Biochemist: The target is a dienelactone hydrolase domain-containing protein from Magnoliopsida.

Its sequence: MLRSFLASQEPTVELHILNFIETFDAYVVGKEDAPGIVVLQEWWGVDFEIKNHAVKISQLGPGFKALIPDLYRGKVGLDVAEAQHLMDGLDWQGAVKDIRASANWLKANGSKKVWLFVYLLD

The starting nanobody, numbered sequentially along the chain: EVQLQESGGGLVQAGGSLRLSCAASGSTLKYSNTGWYRQAPGKQREVVAVILFFGLTIYVDSVKGRFTISRDNAKNTVYLQMNSLKPEDTAVYYCNVRVKRGGVINEWGKGTLVTVSS

Computed backbone of the complex, before any changes:
Amino acid sequence: MLRSFLASQEPTVELHILNFIETFDAYVVGKEDAPGIVVLQEWWGVDFEIKNHAVKISQLGPGFKALIPDLYRGKVGLDVAEAQHLMDGLDWQGAVKDIRASANWLKANGSKKVWLFVYLLD
Amino acid sequence: EVQLQESGGGLVQAGGSLRLSCAASGSTLKYSNTGWYRQAPGKQREVVAVILFFGLTIYVDSVKGRFTISRDNAKNTVYLQMNSLKPEDTAVYYCNVRVKRGGVINEWGKGTLVTVSS
Repeated sequence: MLRSFLASQEPTVELHILNFIETFDAYVVGKEDAPGIVVLQEWWGVDFEIKNHAVKISQLGPGFKALIPDLYRGKVGLDVAEAQHLMDGLDWQGAVKDIRASANWLKANGSKKVWLFVYLLD
Repeated sequence: EVQLQESGGGLVQAGGSLRLSCAASGSTLKYSNTGWYRQAPGKQREVVAVILFFGLTIYVDSVKGRFTISRDNAKNTVYLQMNSLKPEDTAVYYCNVRVKRGGVINEWGKGTLVTVSS
């Protein structure tokens, strides 16, 4: 049985990560030396719900260091039309670079192993 | 509301190929994370391949280089091209769609059987 953390919290640290040619914000929560998880946003952006889920993920099992790369660079869709606009403007190769840079940051900052979490499980 | 219909399963010899299709109705796949899972007899359902809302594809190691997931937004259909099939690929294959839109949609298809004979 997994221990779950159900209390809602914002990620505790906002980070600036270089993805080759630009910096971008990321949100991190969890123990400094825990295994890392890159948590991917849904099409709405890095909203309250994905930040809350990162907190929950960080508390699973032995604990994880969860990091959410901000693929929309701080923007969040507040309705369907806005979310669609943000999604249509996203360069997926750029998103892959952001994900890779996030994984590399975790490895350089205490995480011996890094996993990718996609909101498709459970 | 959202319905998923898999097709393309069947019996194939090892080394052969199959293409699975998952047609969706009731909601667009464009905004979704969509994936293929499989369940062999006596085993837990496992992820095979996922295509994210922005197009990134992710594969379990056992199928990398052999399977390709793709999405055709105009046809509202996701595909799994399975090449170089092995007997251990024998399973019921399910498609799954997940999207947050006014609530969480998390729907499964009925499954399609793939049998790979040696």

Structural biologist: Every structure and outcome here is computed, not measured.

Biochemist: Does the K100V design bind better than the starting nanobody?

Structural biologist: Yes, it is predicted to, and it becomes the running best. In CDR3, K100 forms salt bridges with target D47 and E49 and backbone hydrogen bonds with W43 and W44. The pose shifts with valine, which lies against target E42, E49, I50 and H53, while the backbone at binder positions 100 and 101 bonds to E42. A compact hydrophobic group may fit here well enough to outweigh the lost charge pairs.

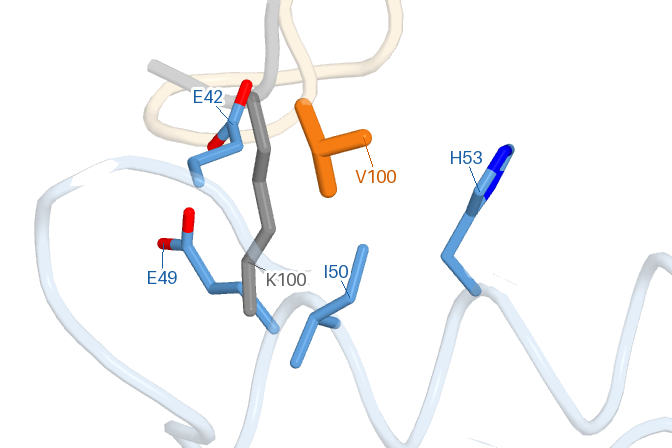
K100V near target E42, E49, I50 and H53, with the old binder overlaid on the new pose, the old side chain gray, the new orange and target residues blue. Throughout, dashed lines are the polar contacts of just the one model drawn; the discussion ignores those that don't recur across predictions.

Biochemist: What effect does K30R/Y31P have on affinity?

Structural biologist: Predicted affinity increases, and both CDR1 edits are kept. K30 has no stable contact by now, and arginine only grazes target W43. Proline retains the tyrosine's packing on target W43 and M87 but gives up its hydrogen bond to Q84. It might stiffen the loop, but the contacts don't explain the gain, and neither edit can be credited alone.

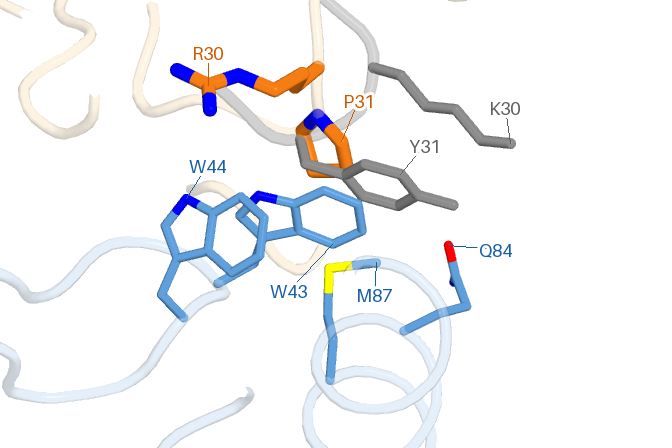
K30R/Y31P near target W43, Q84 and M87.

Biochemist: How would R101G change the interaction?

Structural biologist: It would greatly weaken it, by the prediction, so arginine stays. This CDR3 residue rests on target W44 and E49, forms a salt bridge with D47, and hydrogen-bonds to E42 and G77. Glycine has just a backbone bond to W44. The acidic patch probably favors a long, positive side chain.

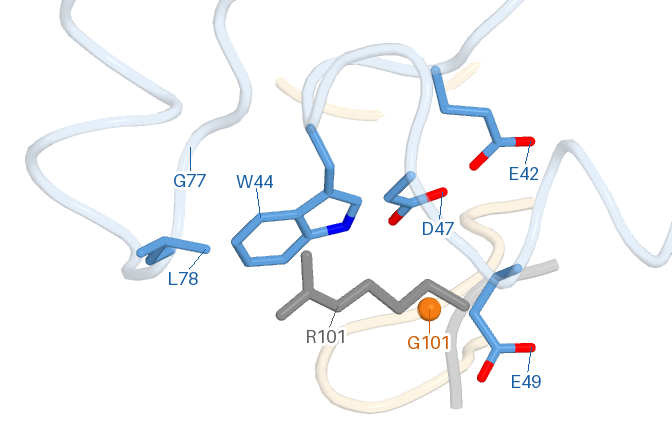
R101G near target E42, W44, D47 and E49.

Biochemist: Does T57P/V99Q/G102P outperform the running best?

Structural biologist: Yes, in the prediction, and all three edits carry forward. Position 57 in CDR2 and position 102 in CDR3 have no lasting target contact before or after, and either residue at 99 only brushes target E42. Binder L56 even loses target V96. The prolines could restrain the loops, but the contacts offer no explanation.

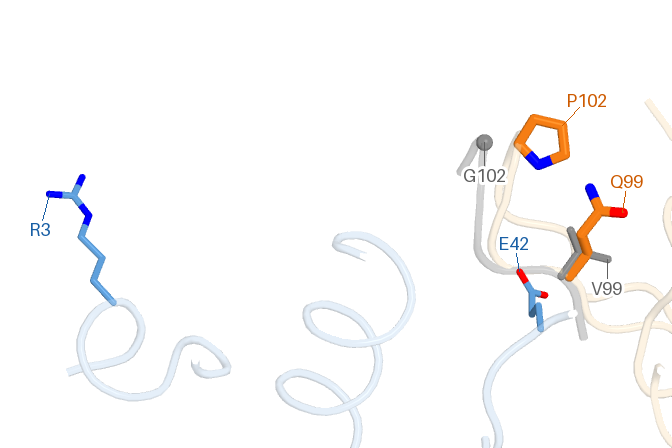
V99Q and G102P with target R3 and E42.

Biochemist: What does F54V/Q99F/R101N do to affinity?

Structural biologist: Predicted affinity falls sharply, so the running best stands. In CDR2, F54 packs against target L90, W92 and A95, whereas valine misses A95. Position 99 still only skims target E42. N101 keeps the arginine's backbone bonds and packing, but its link to target D47 becomes a neutral hydrogen bond. Lost bulk and lost charge could both contribute.

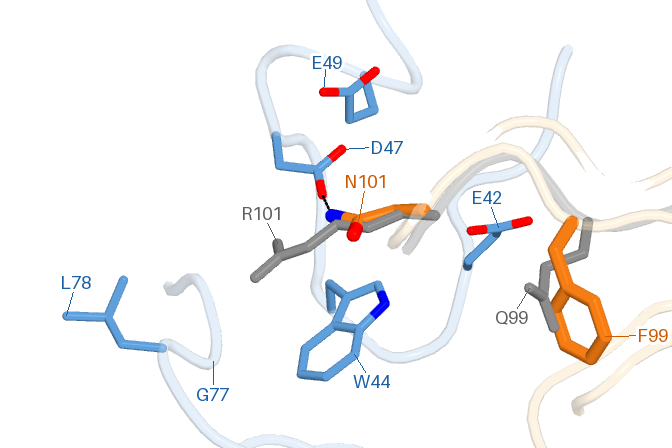
R101N and Q99F with target E42, W44, D47 and E49.

Biochemist: How would N33Y affect the interaction?

Structural biologist: It is expected to strengthen it, giving a new running best. N33 in CDR1 makes only glancing contact with target Q41, V118 and Y119. Tyrosine settles against L40, Q41, E42 and F117 and hydrogen-bonds to the Q41 backbone. Those contacts may help, though they don't show that a ring is required.

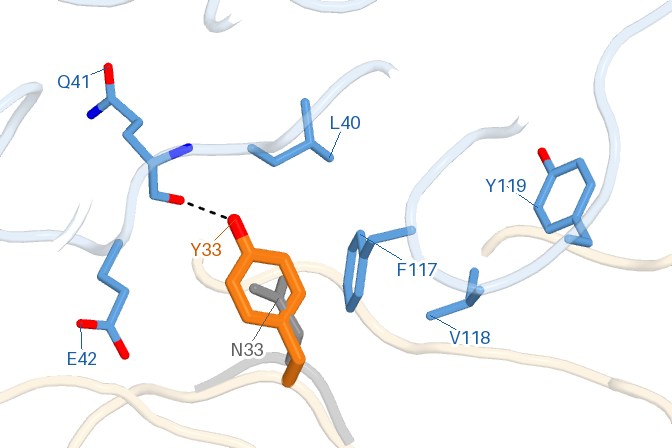
N33Y near target L40, Q41, E42 and F117.

Biochemist: Is F53W an improvement on the running best?

Structural biologist: No, predicted binding is far weaker, and the edit is dropped. F53 in CDR2 nestles among target Q41, E42, W43, L71, Y72 and M87. Tryptophan trades L71 for L90 and bonds to the Q41 backbone, but the pose moves, and binder Y33 loses both L40 and its own bond to Q41. The larger ring seems to fit only by disturbing its neighbors.

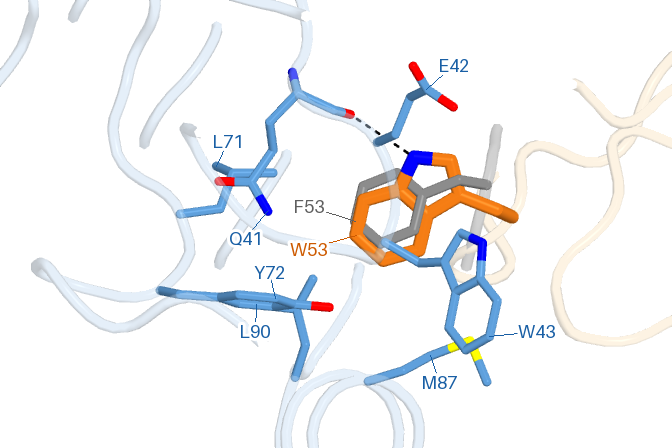
F53W among target Q41, W43, L71, Y72 and L90.

Biochemist: What is the effect of R101G on the current running best?

Structural biologist: Predicted affinity again drops steeply, so arginine remains. Its salt bridge with target D47, its packing and its backbone bonds to E42 and W44 give way to a faint touch on W44. The pose shifts too, suggesting that R101 helps anchor the binder.

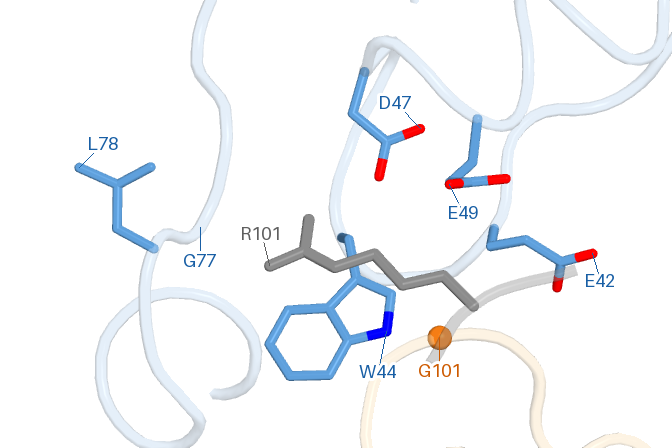
R101G beside target E42, W44, D47 and E49.

Biochemist: How would Y33S/F54I/G55D alter the interaction?

Structural biologist: It would weaken it greatly in the model, and none of these edits is kept. Serine holds none of the tyrosine's contacts, and I54 reaches only target L90. D55 packs on target W92, which glycine hardly meets. The pose changes, and binder F53 loses target L71 and Y72. Poorer hydrophobic packing is a plausible cause, but no single edit is isolated.

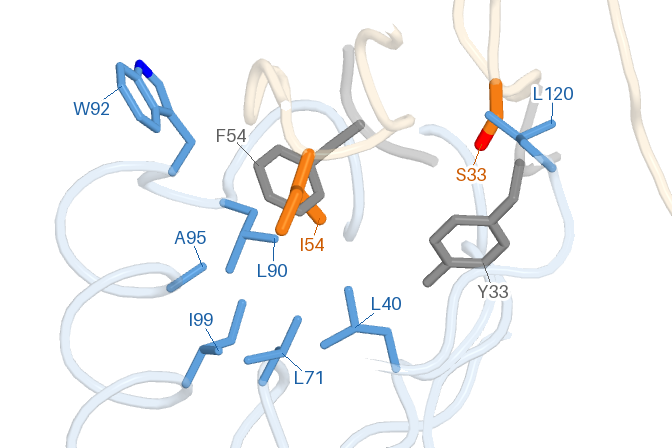
Y33S and F54I with target L40, L90, W92 and A95.

Biochemist: Does F54L outperform the running best?

Structural biologist: No, it is predicted to do far worse, so phenylalanine stays. No reliable pose emerges, leaving leucine's contacts unknown. I infer that target L90, W92 and A95 favor a broad aromatic face over a smaller aliphatic group, which also fits the designs containing valine or isoleucine here.

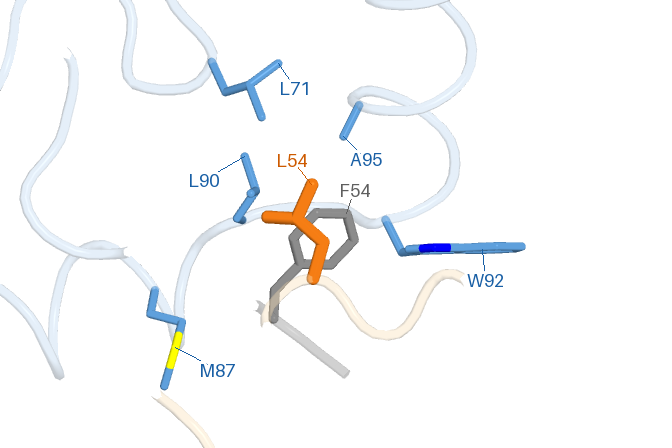
F54L near target L90, W92 and A95.

Biochemist: What effect does F53H/F54L/G55I have on affinity?

Structural biologist: Computed affinity decreases greatly, and the design is set aside. It replaces both CDR2 phenylalanines and the glycine beside target W92, and cannot be placed with confidence. F54L alone already does that, so this says little about the histidine or isoleucine.

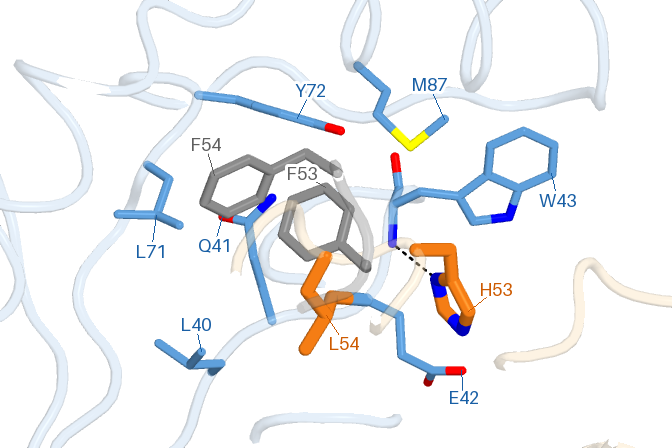
F53H and F54L with target W43, L71, Y72 and M87.

Biochemist: How would R101K change the interaction?

Structural biologist: It likely wouldn't change predicted binding, and the running best keeps arginine. Lysine preserves the backbone bonds, the packing on target W44 and E49 and the D47 salt bridge, and adds a bridge to E49. Length and positive charge appear to matter more than which basic group supplies them.

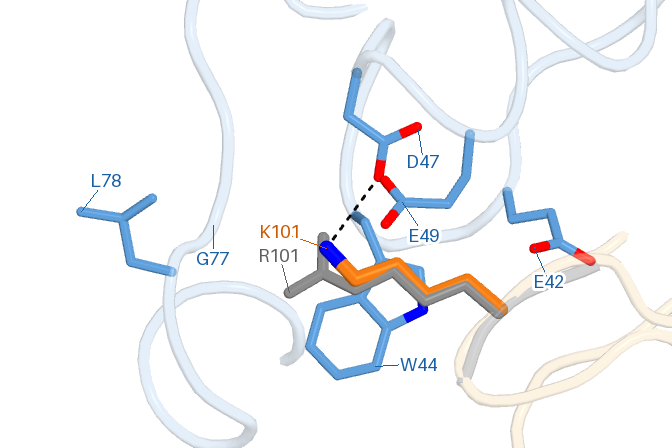
R101K near target W44, D47 and E49.

Biochemist: Does Y33M bind better than the running best?

Structural biologist: No, its predicted binding is weaker, so tyrosine stays. Methionine lies against target Y119 in place of L40, Q41, E42 and F117, with no bond to Q41. Binder F53 and F54 gain contacts with target L90 and W92, respectively, without making up the difference. A flexible hydrophobic chain may simply suit this spot poorly.

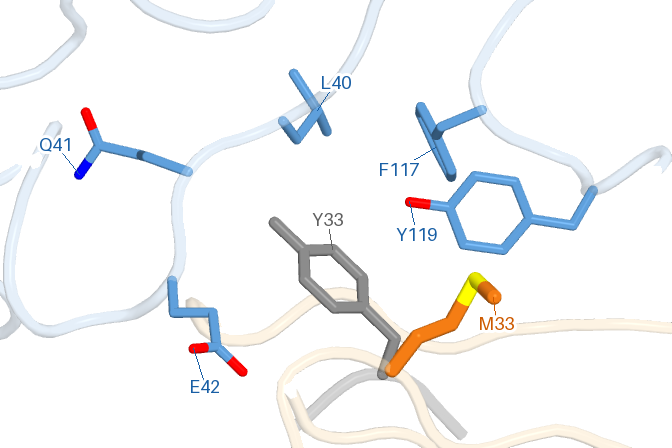
Y33M near target L40, Q41, F117 and Y119.

Biochemist: What does L52M do to affinity?

Structural biologist: Predicted affinity falls a long way, and leucine is retained. Both side chains pack on target L40 from CDR2, though binder R101 loses its backbone bond to target W44. Leucine's branched shape may fit better, but the contacts hardly account for so large a drop.

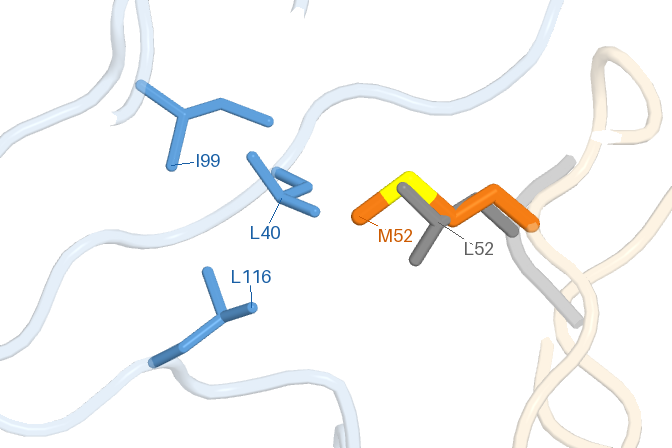
L52M near target L40, I99 and L116.

Biochemist: How would Q99N affect the interaction?

Structural biologist: It is not expected to change it, so glutamine stays. Both amides only graze target E42, so shortening this CDR3 side chain probably has little to disturb.

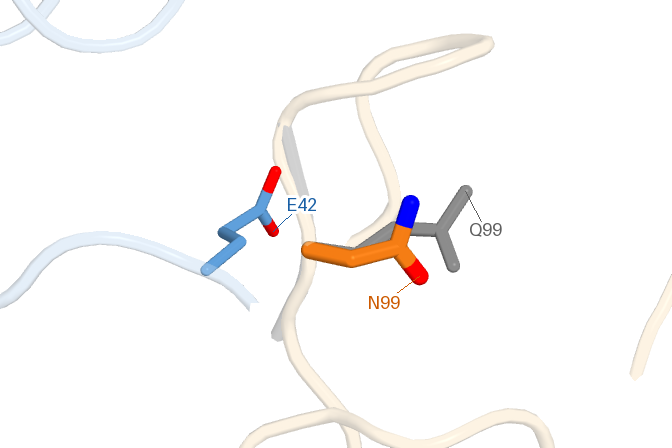
Q99N beside target E42.

Biochemist: Does F53L outperform the running best?

Structural biologist: No, it falls far short in the prediction and is discarded. The model finds no dependable pose. Leucine may underfill the space among target W43, L71, Y72 and M87, just as tryptophan seems to crowd it.

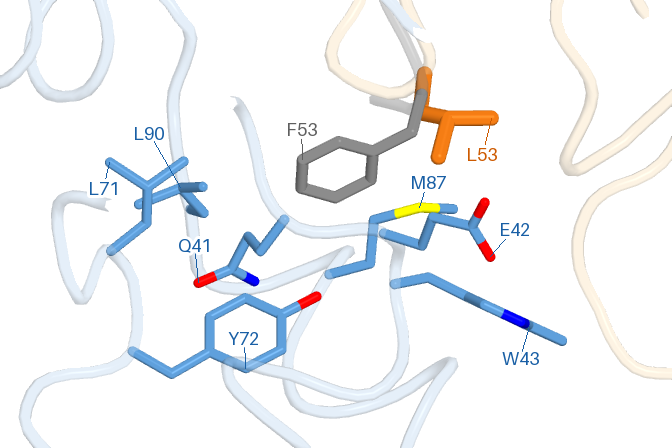
F53L among target W43, L71, Y72 and M87.

Biochemist: What effect does Y33D have on affinity?

Structural biologist: There is no discernible effect on predicted affinity, and tyrosine stays. Yet aspartate loses all the tyrosine's contacts and merely brushes target V118, while binder F53 loses target Y72. The contacts don't explain this tie, which cautions against treating the ring as essential.

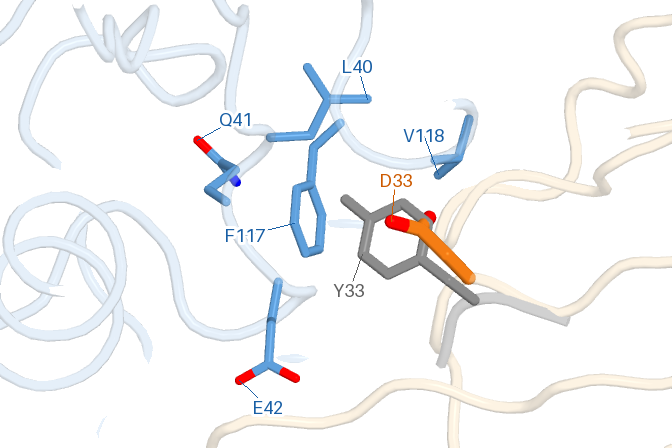
Y33D near target L40, Q41, F117 and V118.

Biochemist: Which design is best overall?

Structural biologist: The one carrying K30R/Y31P/N33Y/T57P/V99Q/K100V/G102P. It is predicted to bind far better than the start, with a confidently modelled interface.

Its sequence: EVQLQESGGGLVQAGGSLRLSCAASGSTLRPSYTGWYRQAPGKQREVVAVILFFGLPIYVDSVKGRFTISRDNAKNTVYLQMNSLKPEDTAVYYCNVRQVRPGVINEWGKGTLVTVSS

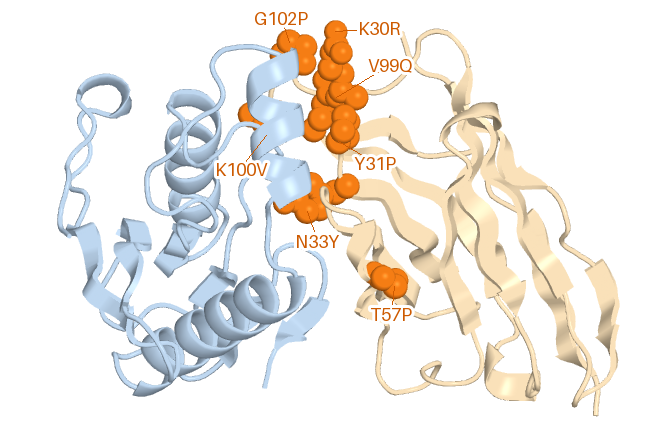
The final complex, with the target pale blue, the binder pale orange and side chains that differ from the start as orange spheres.

Biochemist: What does this target want from a binder?

Structural biologist: The predictions favor two phenylalanines in CDR2, with F53 among target W43, L71, Y72 and M87, and F54 against target L90, W92 and A95. Beside them, they favor L52 on target L40. In CDR3, they prefer compact valine to lysine at 100, against target E42, E49 and H53, and a long, positive arginine or lysine at 101, reaching target W44 and D47.

In CDR1, tyrosine at 33 covers target L40 to E42 and F117, although aspartate fares about as well. Position 99 accepts either amide. The prolines at 31, 57 and 102 come with gains, but only alongside other edits.

The predictions argue against tryptophan or leucine at 53, smaller aliphatic side chains at 54, methionine at 33 or 52, and glycine at 101.